Side-chain requirements for a nanobody against phosphoglycerate mutase

The site considered here, on a phosphoglycerate mutase from Pseudomonadota, poses a problem of mixed chemistry. It consists largely of loops, where aromatic rings, leucines and prolines lie among charged side chains and exposed backbone groups. A binder must cover nonpolar surface while compensating any polar groups that it removes from water.

The target sequence is: MRPDAAPPPSVPAPAQGGTLLLIRHAPLDDQGRLTGRRDLTVSIDPAAIQALAALIGPVDHIAVSPAIRCRQTAAALWPVRDAVQDEALWEQDFGAWEGVSYAHLPDLGPMAPDDLARTAPPGGESFAQVCARIVPALERLASRGGRVAVVAHAGTVRAGLSRALGSVGAALAFRVAPLSLTELEPSPLGWAIGCVNLRAQGGGQPEGSQPGRG

The starting nanobody is: EVQLVESGGGLVQAGGSLRLFCAASGFTISSYVMAWLRQAPGKRREWVAYIDPFGSTDYADSVRDRFTISRDNAKNTVSLQMNSLKPEDTAIYFCAAGHGFYALDYDRVNSYQHWGQGTQVTVSS

Structure prediction before any mutation:
């Protein structure tokens, strides 16, 4: 028995957020062009979805980016559950660069990660602005408690990582595959990272033809 | 002006080793994701390996544990060490460079902006 064990704390327990289970949507065919906020659909591989659902386990709440690709992915993962759409979870707005072939995107040259994070496409958002939009939404979702699934985009996952790391530029280094799981655990001392970019065994692309990967 | 030039291809017996090199000119590779991709006869081009600006690597399952990608930013070069080669590894191997900060999936052919002309690797039985 601890000394003074088990009296209610005389100081409120630190606010405990839920566990955030950040999931990037299923692969899409972007035809080699930057997607951003273009609202493209995904191809659903049932075996990949089943493996990912098993990896995720039970969830208490489901939030989803309004993008059709995220809604389709969430519906496939939880066919009988409703997901709550949250506009703040949208992908980075790439402005004038949306739809541009990767071969024709501007070469920004050498740039420190924090400088790159502050660079916005014409008419779009910088990654720093994405973090400023998404991190408060993730905080609100985590405050619901329990295991909170969030089906969104690579930018959304990186924004969560920026909060955990205390660094916007560092978050840009993280790979975030389609149908990957990144687990973040808020605490008073910061957000713990449980896993990053975890993929279920056999959840890759086994066929030769290439569906889109967003 | 921007060029990637592959070298080190050739004929090798199954089970052998070969090291490919890629020299970049007209740009510095330090902020780029560098990759090797390959195209076997009659097949689509497929991704083999990449190495990001931070030194983090990934490999196609068919080559994992046999191939190693490395970068040398000071020499502006990338290399691919290929061990335990199989006849199925016979292909033209391409060096490619992609922007590391566009949040792209780098295990895809369409994610790369600069390409070399390729070097032939032939693995005989």
């Amino acid at each position: 028995m601890r000394p003074d064990a088990a009296p209610p704390p005389s100081v409120p327990a630190p606010a405990q957020g839920g566990t955030l289970l950040l999931i990037r949507h299923a692969p899409l065919d972007d035809q080699g062009r930057l997607t951003g906020r273009r609202d493209l659909t995904v191809s659903i591989d049932p075996a990949a979805i089943q493996a990912l659902a098993a990896l995720i386990g039970p969830v208490d709440h489901i939030a989803v980016s309004p993008a059709i690709r995220c809604r389709q992915t969430a519906a496939a993962l939880w066919p009988v559950r409703d997901a709550v759409q949250d506009e703040a979870l949208w992908e980075q707005d790439f402005g004038a660069w949306e739809g541009v072939s990767y071969a024709h995107l501007p070469d920004l040259g050498p740039m420190a990660p924090d400088d790159l994070a502050r660079t916005a496409p014409p008419g779009g958002e910088s990654f720093a602005q994405v973090c400023a939009r998404i991190v408060p939404a993730l905080e609100r979702l985590a405050s619901r408690g329990g295991r909170v699934a969030v089906v969104a985009h690579a930018g959304t996952v990186r924004a969560g990582l920026s909060r955990a790391l205390g660094s916007v530029g560092a978050a840009l280094a993280f790979r975030v595959a389609p149908l990957s799981l990144t687990e973040l655990e808020p605490s008073p001392l910061g957000w713990a990272i449980g896993c990053v970019n975890l993929r279920a065994q056999g959840g890759g692309q086994p066929e030769g033809s290439q569906p889109g990967r967003g | 002006e921007v060029q990637l030039v592959e070298s080190g291809g050739g004929l090798v017996q199954a089970g052998g080793s070969l090291r490919l090199f890629c020299a970049a000119s007209g740009f510095t590779i330090s902020s780029y994701v560098m990759a090797w991709l390959r195209q076997a006869p009659g097949k689509r081009r497929e991704w083999v390996a990449y190495i990001d600006p931070f030194g983090s690597t990934d490999y196609a399952d068919s080559v994992r544990d046999r191939f190693t990608i490395s970068r040398d930013n000071a020499k502006n070069t990338v290399s691919l060490q290929m061990n335990s080669l199989k006849p199925e590894d016979t292909a033209i191997y391409f060096c490619a460079a992609g922007h590391g900060f566009y949040a792209l999936d780098y295990d895809r052919v369409n994610s790369y902006q600069h390409w070399g002309q390729g070097t032939q690797v032939t693995v005989s039985s």

Residues are numbered sequentially along each chain, without an antibody numbering scheme. All structures and binding effects here are model predictions, and experiments might show otherwise.

The starting nanobody engages the target through all three complementarity-determining regions (CDRs). CDR1 hydrogen-bonds to target Asp107, CDR2 meets target Ala173 and Arg175, and CDR3 combines nonpolar packing with hydrogen bonds and salt bridges. Each design is made from, and compared with, the best design so far.

1. With Phe101Val/Asp105Trp in CDR3, predicted affinity decreases sharply. In the starting design, binder Phe101 rests against target Leu116 and Leu172, and binder Asp105 forms a salt bridge with target Arg24. Valine has less reach than phenylalanine, while tryptophan replaces a small anion with a bulky neutral ring. Either could be costly, but the variant cannot be placed reliably on the target, so its contacts are unknown.

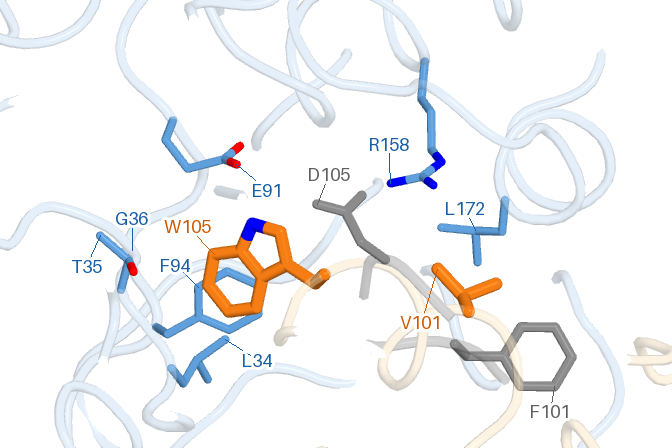
Phe101Val/Asp105Trp laid onto the earlier pose near target Leu34, Phe94, Arg158 and Leu172, with old side chains gray, new ones orange and target residues blue. In every panel, a dashed line is a polar contact in that particular model; some don't hold up in repeat predictions, and the text doesn't count them.

2. Phe101Met/Tyr102Met, also in CDR3, comes out far behind in the prediction. Binder Tyr102 originally lies against target Trp97 and Leu105 and hydrogen-bonds to the backbone of target Pro106. The methionines remain nonpolar but supply neither the rigid rings nor the hydroxyl, which may explain the loss. No dependable pose emerges to test this reading.

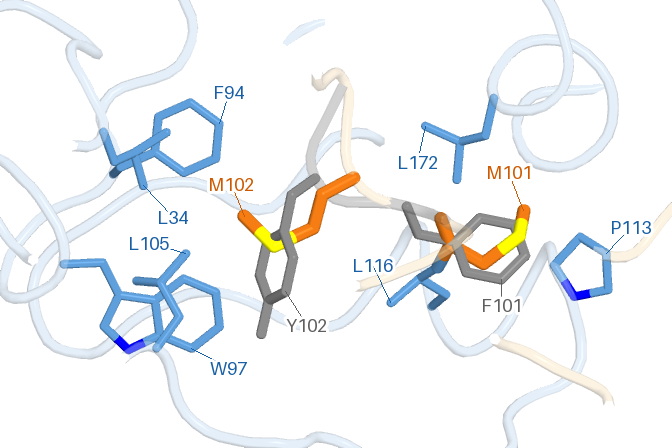
Phe101Met/Tyr102Met with target Phe94, Trp97, Leu105, Leu116 and Leu172.

3. The modelled interface deteriorates with Thr57Tyr/Ser111Phe. Beforehand, binder Thr57 in CDR2 only grazes target Arg175, as binder Ser111 in CDR3 does target Tyr102. Large rings may be hard to accommodate at these margins, but the new binding geometry is uncertain and the old contacts offer little explanation.

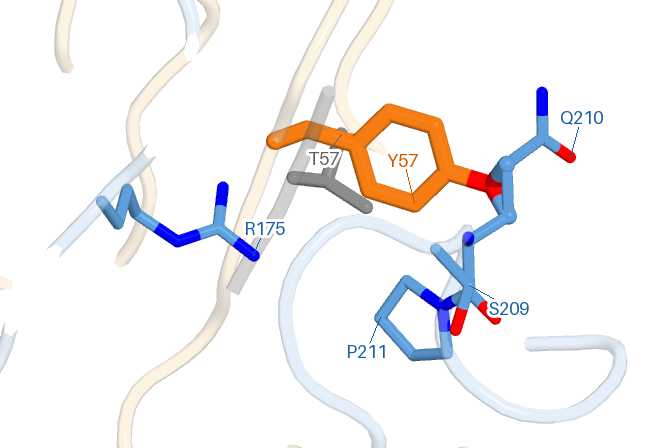
Thr57Tyr with target Arg175, Ser209, Gln210 and Pro211.

4. Asp105Met/Gln113Tyr, in CDR3, produces a large decrease in predicted affinity. Methionine cannot maintain the salt bridge to target Arg24, and tyrosine replaces a glutamine that hydrogen-bonds to the backbone of target Tyr102. Disruption of these polar contacts is a plausible cause, although the variant has no reliable pose and the mutations cannot be judged separately.

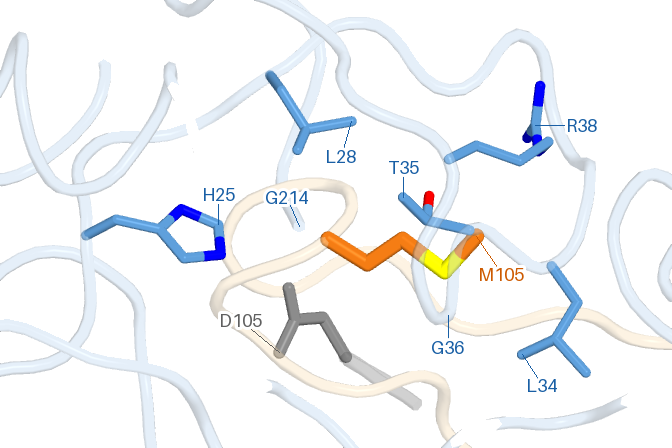
Asp105Met laid onto the earlier pose near target His25, Leu28, Leu34 and Arg38.

5. The single CDR3 mutation Asn110Ile falls far behind in the prediction, leaving the starting nanobody as the best design so far. Binder Asn110 sits against target Gly32, where the surface is essentially backbone. A branched hydrocarbon may suit that surface less well than a polar amide does, though no trustworthy pose shows where the isoleucine goes.

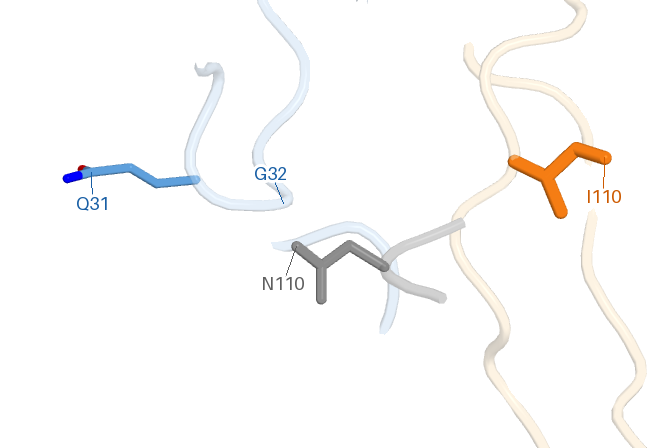
Asn110Ile laid onto the earlier pose beside target Gln31 and Gly32.

6. With Phe101Tyr/Asp107Glu in CDR3, the modelled interface improves, and both mutations are carried forward. Where the phenylalanine touches target Leu116 and Leu172, binder Tyr101 contacts target Phe94, Leu108 and Leu116 and hydrogen-bonds to target Gln92 and the Thr119 backbone. The nanobody shifts, gaining a hydrogen bond from its Gly100 backbone to target Arg158 while losing its Asp105 salt bridge and Gln113 hydrogen bond. Binder residue 107 makes no persistent contact in either form. The tyrosine, a ring that can also engage polar groups, is therefore the likelier contributor, although it is not tested alone.

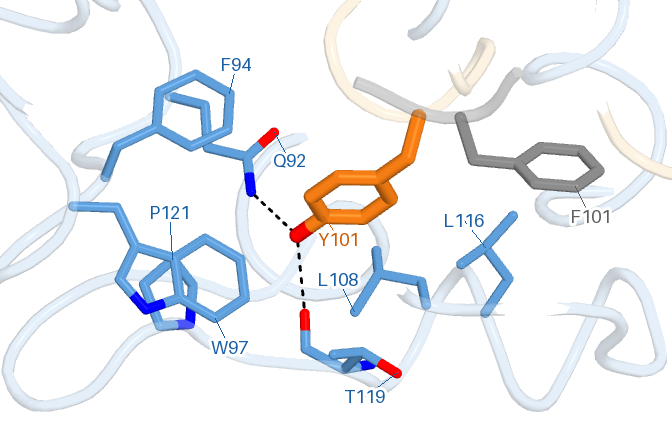
Phe101Tyr with target Gln92, Phe94, Leu108, Leu116 and Thr119.

7. Gly98Val, in CDR3, greatly increases predicted affinity and is retained. The glycine has no lasting contact with the target, whereas the valine lies against target Tyr102. In CDR1, binder Thr28 and Ser31 now meet target Pro110, and Ser31 hydrogen-bonds to the backbone of target Met111, although the hydrogen bonds to target Gln92 and Arg158 disappear. Valine probably helps by covering aromatic surface, and it may also restrict the flexibility of the loop.

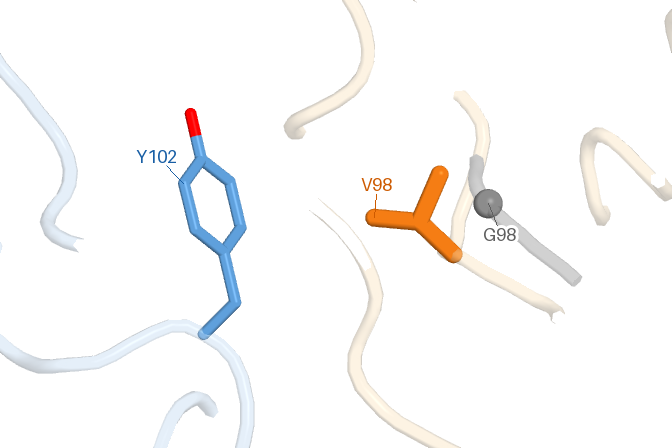
Gly98Val beside target Tyr102.

8. Ser31Gly/Ser56Arg, spanning CDR1 and CDR2, comes out behind in the prediction. Binder Gly31 only brushes target Gly109 and Pro110, giving up the serine's packing and its hydrogen bond to the target Met111 backbone. Binder Arg56 reaches target Ala173, where the serine had only a marginal contact with target Arg175. Binder Val98 also loses contact with target Tyr102. These losses seem to outweigh the gains, which include a restored hydrogen bond to target Gln92.

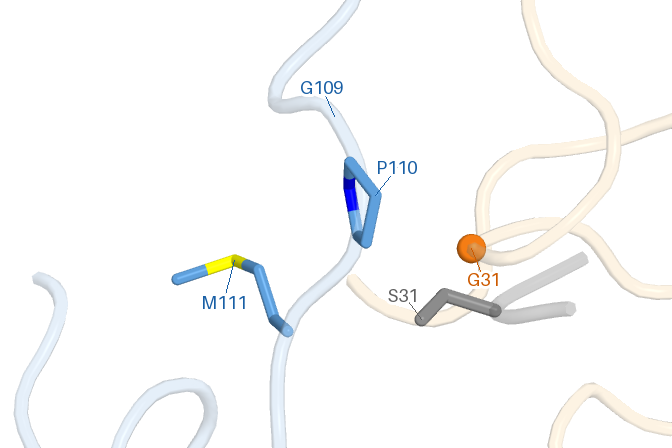
Ser31Gly with target Gly109, Pro110 and Met111.

9. Under Tyr102Val/Leu104Gln in CDR3, the modelled interface deteriorates severely. Binder Val102 still touches target Trp97, Tyr102 and Leu105, but no longer reaches target Pro106 or Leu108, and the backbone hydrogen bond is gone. Binder Leu104 fits against target Arg24 and Ala154, whereas the glutamine merely skims target Arg24 and Glu91. Both mutations reduce packing, so both may contribute.

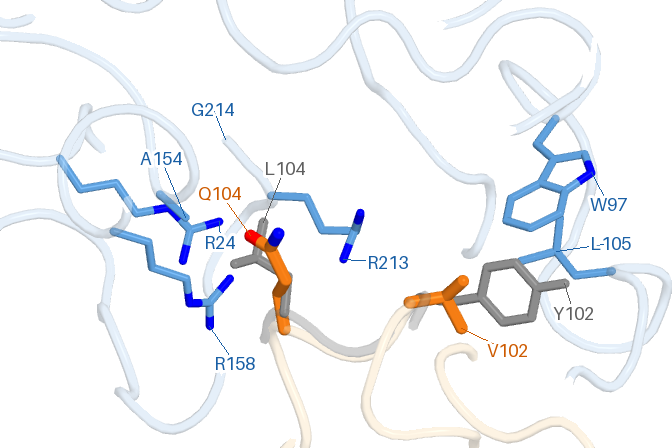
Tyr102Val/Leu104Gln with target Arg24, Trp97, Leu105 and Ala154.

10. Predicted affinity decreases steeply with the CDR3 pair Tyr102Phe/Glu107Ser. Phenylalanine preserves contact with target Trp97, Leu105 and Pro106, but loses target Tyr102, Leu108 and the hydrogen bond to the Pro106 backbone. Packing by binder Thr28 and Val98 also lapses. Since binder residue 107 still has no stable partner on the target, the missing hydroxyl is the more direct explanation, though an effect of the lost charge cannot be excluded.

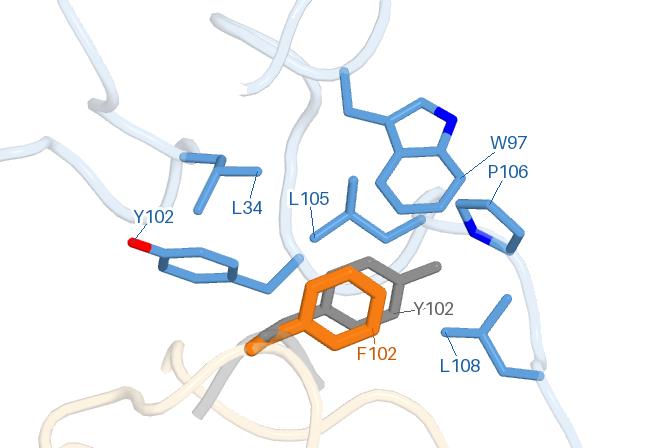
Tyr102Phe with target Trp97, Tyr102, Leu105, Pro106 and Leu108.

11. Ser30Phe/Asn110Asp, in CDR1 and CDR3, comes out far behind in the prediction. Both original residues touch the target only lightly. Binder Phe30 now covers target Pro110, Met111 and Ala112, and binder Asp110 settles against target Gly32. However, the nanobody moves, and its Val98 and Tyr102 both lose contact with target Tyr102. The new carboxylate may also be unfavorable near target Asp29 and Asp30. Closer contact at the mutated positions can thus accompany a poorer modelled interface overall.

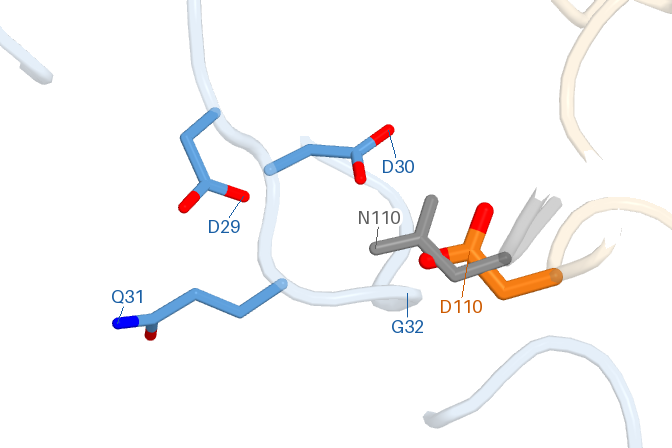
Asn110Asp with target Asp29, Asp30, Gln31 and Gly32.

12. With Tyr32Asn in CDR1 and Ala103Glu in CDR3, the modelled interface deteriorates greatly. Binder Glu103 forms a salt bridge with target Arg158, which the alanine scarcely reaches, but the shorter binder Asn32 loses the tyrosine's hydrogen bond to target Asp107. In the altered pose, binder Val98 and Tyr102 again part from target Tyr102. The new ion pair apparently cannot offset these losses, perhaps because removing a charge from water is itself costly.

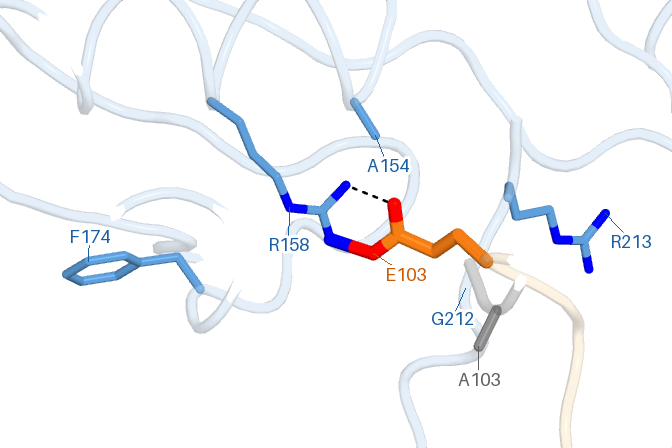
Ala103Glu with target Ala154, Arg158, Phe174 and Arg213.

13. Thr28Ile/His99Leu, in CDR1 and CDR3, strongly decreases predicted affinity. Binder residue 28 contacts target Pro110 in either form. Binder His99 lies along target Leu108, Gly109 and Met111 and hydrogen-bonds to the Gly109 backbone, whereas leucine offers only nonpolar contact with target Leu108 and Leu116. The pose changes, restoring hydrogen bonds to target Gln92 and Arg158 but detaching binder Ser31 from target Pro110 and Met111. Histidine may therefore help to align the nanobody with this target loop.

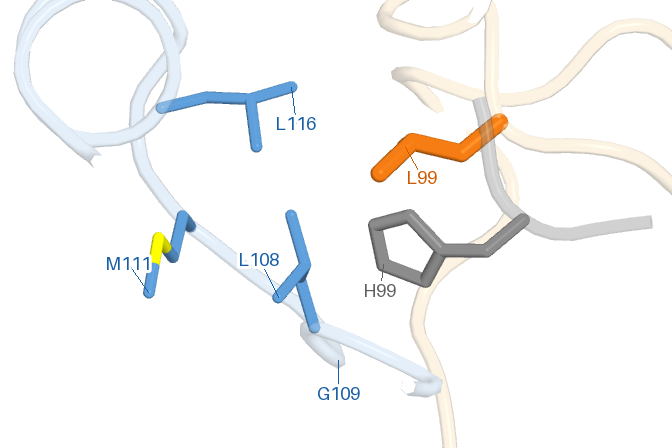
His99Leu with target Leu108, Gly109, Met111 and Leu116.

14. Phe54Met/Gly100Leu, in CDR2 and CDR3, comes out ahead in the prediction and becomes the best design so far. Binder Met54 keeps the phenylalanine's contact with target Ala173 but not that with target Pro113. Binder Leu100 meets target Leu116, where the glycine contributes no steady contact. The pose adjusts at the expense of a salt bridge between binder Arg108 and target Asp29, and of packing by binder Ser111. Added nonpolar burial by the leucine is a reasonable explanation, but neither mutation is isolated.

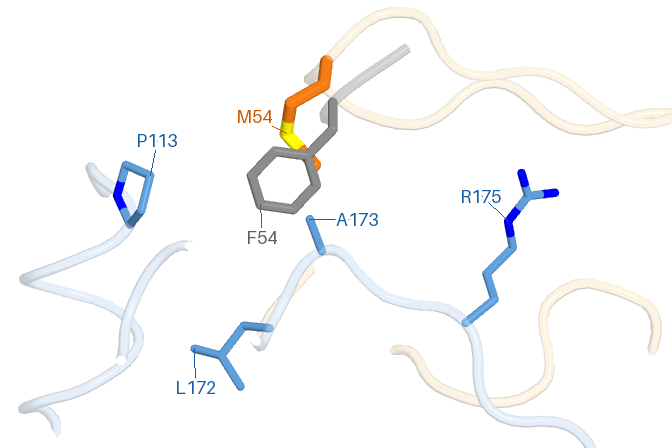
Phe54Met with target Pro113, Leu172, Ala173 and Arg175.

15. With Tyr102Met alone in CDR3, predicted affinity decreases sharply. The binder tyrosine contacts target Trp97, Tyr102, Leu105, Pro106 and Leu108 and hydrogen-bonds to the Pro106 backbone, while the methionine variant cannot be positioned with confidence. Here the loss belongs to a single mutation. Together with the valine and phenylalanine variants, it suggests that this position needs both the ring and its hydroxyl.

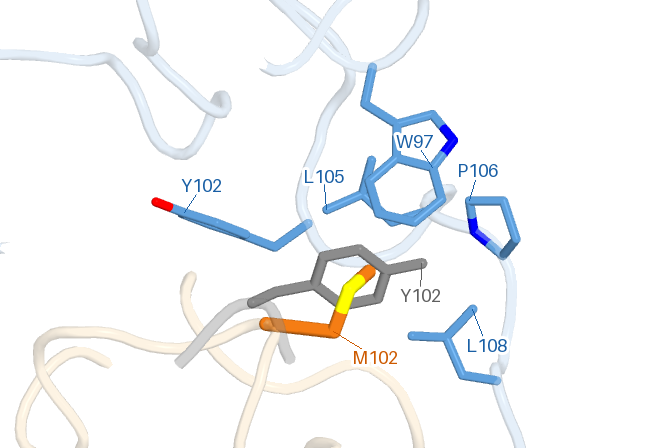
Tyr102Met with target Trp97, Tyr102, Leu105, Pro106 and Leu108.

The best design overall is design 14, which carries Phe54Met/Gly98Val/Gly100Leu/Phe101Tyr/Asp107Glu. It comes out far ahead of the starting nanobody in the prediction, and its interface is modelled with confidence.

Its sequence is: EVQLVESGGGLVQAGGSLRLFCAASGFTISSYVMAWLRQAPGKRREWVAYIDPMGSTDYADSVRDRFTISRDNAKNTVSLQMNSLKPEDTAIYFCAAVHLYYALDYERVNSYQHWGQGTQVTVSS

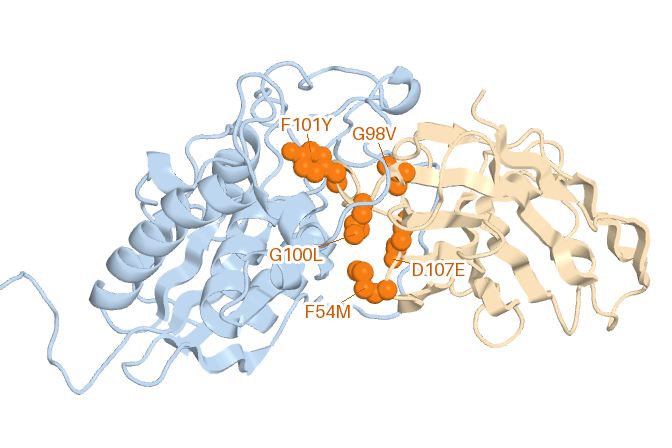
The whole final complex, with the target pale blue, the binder pale orange and side chains that differ from the start shown as orange spheres.

The predictions favor a binder whose CDR3 residues 98 to 102 combine close nonpolar packing with hydrogen bonds to the target backbone. The clearest preferences are for valine at binder position 98, against target Tyr102, and tyrosine at binder position 102, against target Trp97 and the loop around Pro106. Paired mutations give more tentative support to histidine at 99, bonded to target Gly109, leucine at 100, against target Leu116, and tyrosine at 101, bonded to target Thr119 amid aromatic and leucine side chains.

Around this core, the favored design keeps binder Ser31 and Tyr32 as hydrogen-bonding partners for target Met111 and Asp107, and surrounds target Arg175 with binder Tyr50, Ser56, Asp58 and Tyr106. It has nonpolar side chains at binder positions 54 and 104, an aspartate at 105 facing target Arg24, and a neutral amide at 110 beside target Gly32. The predictions argue against replacing binder Tyr102 or placing isoleucine at 110 and, less certainly, against an acid at 110, large rings at 57 and 111, or removing the ring at 101 or the charge at 105. They also disfavor new peripheral contacts or salt bridges that come at the cost of the packing around target Tyr102.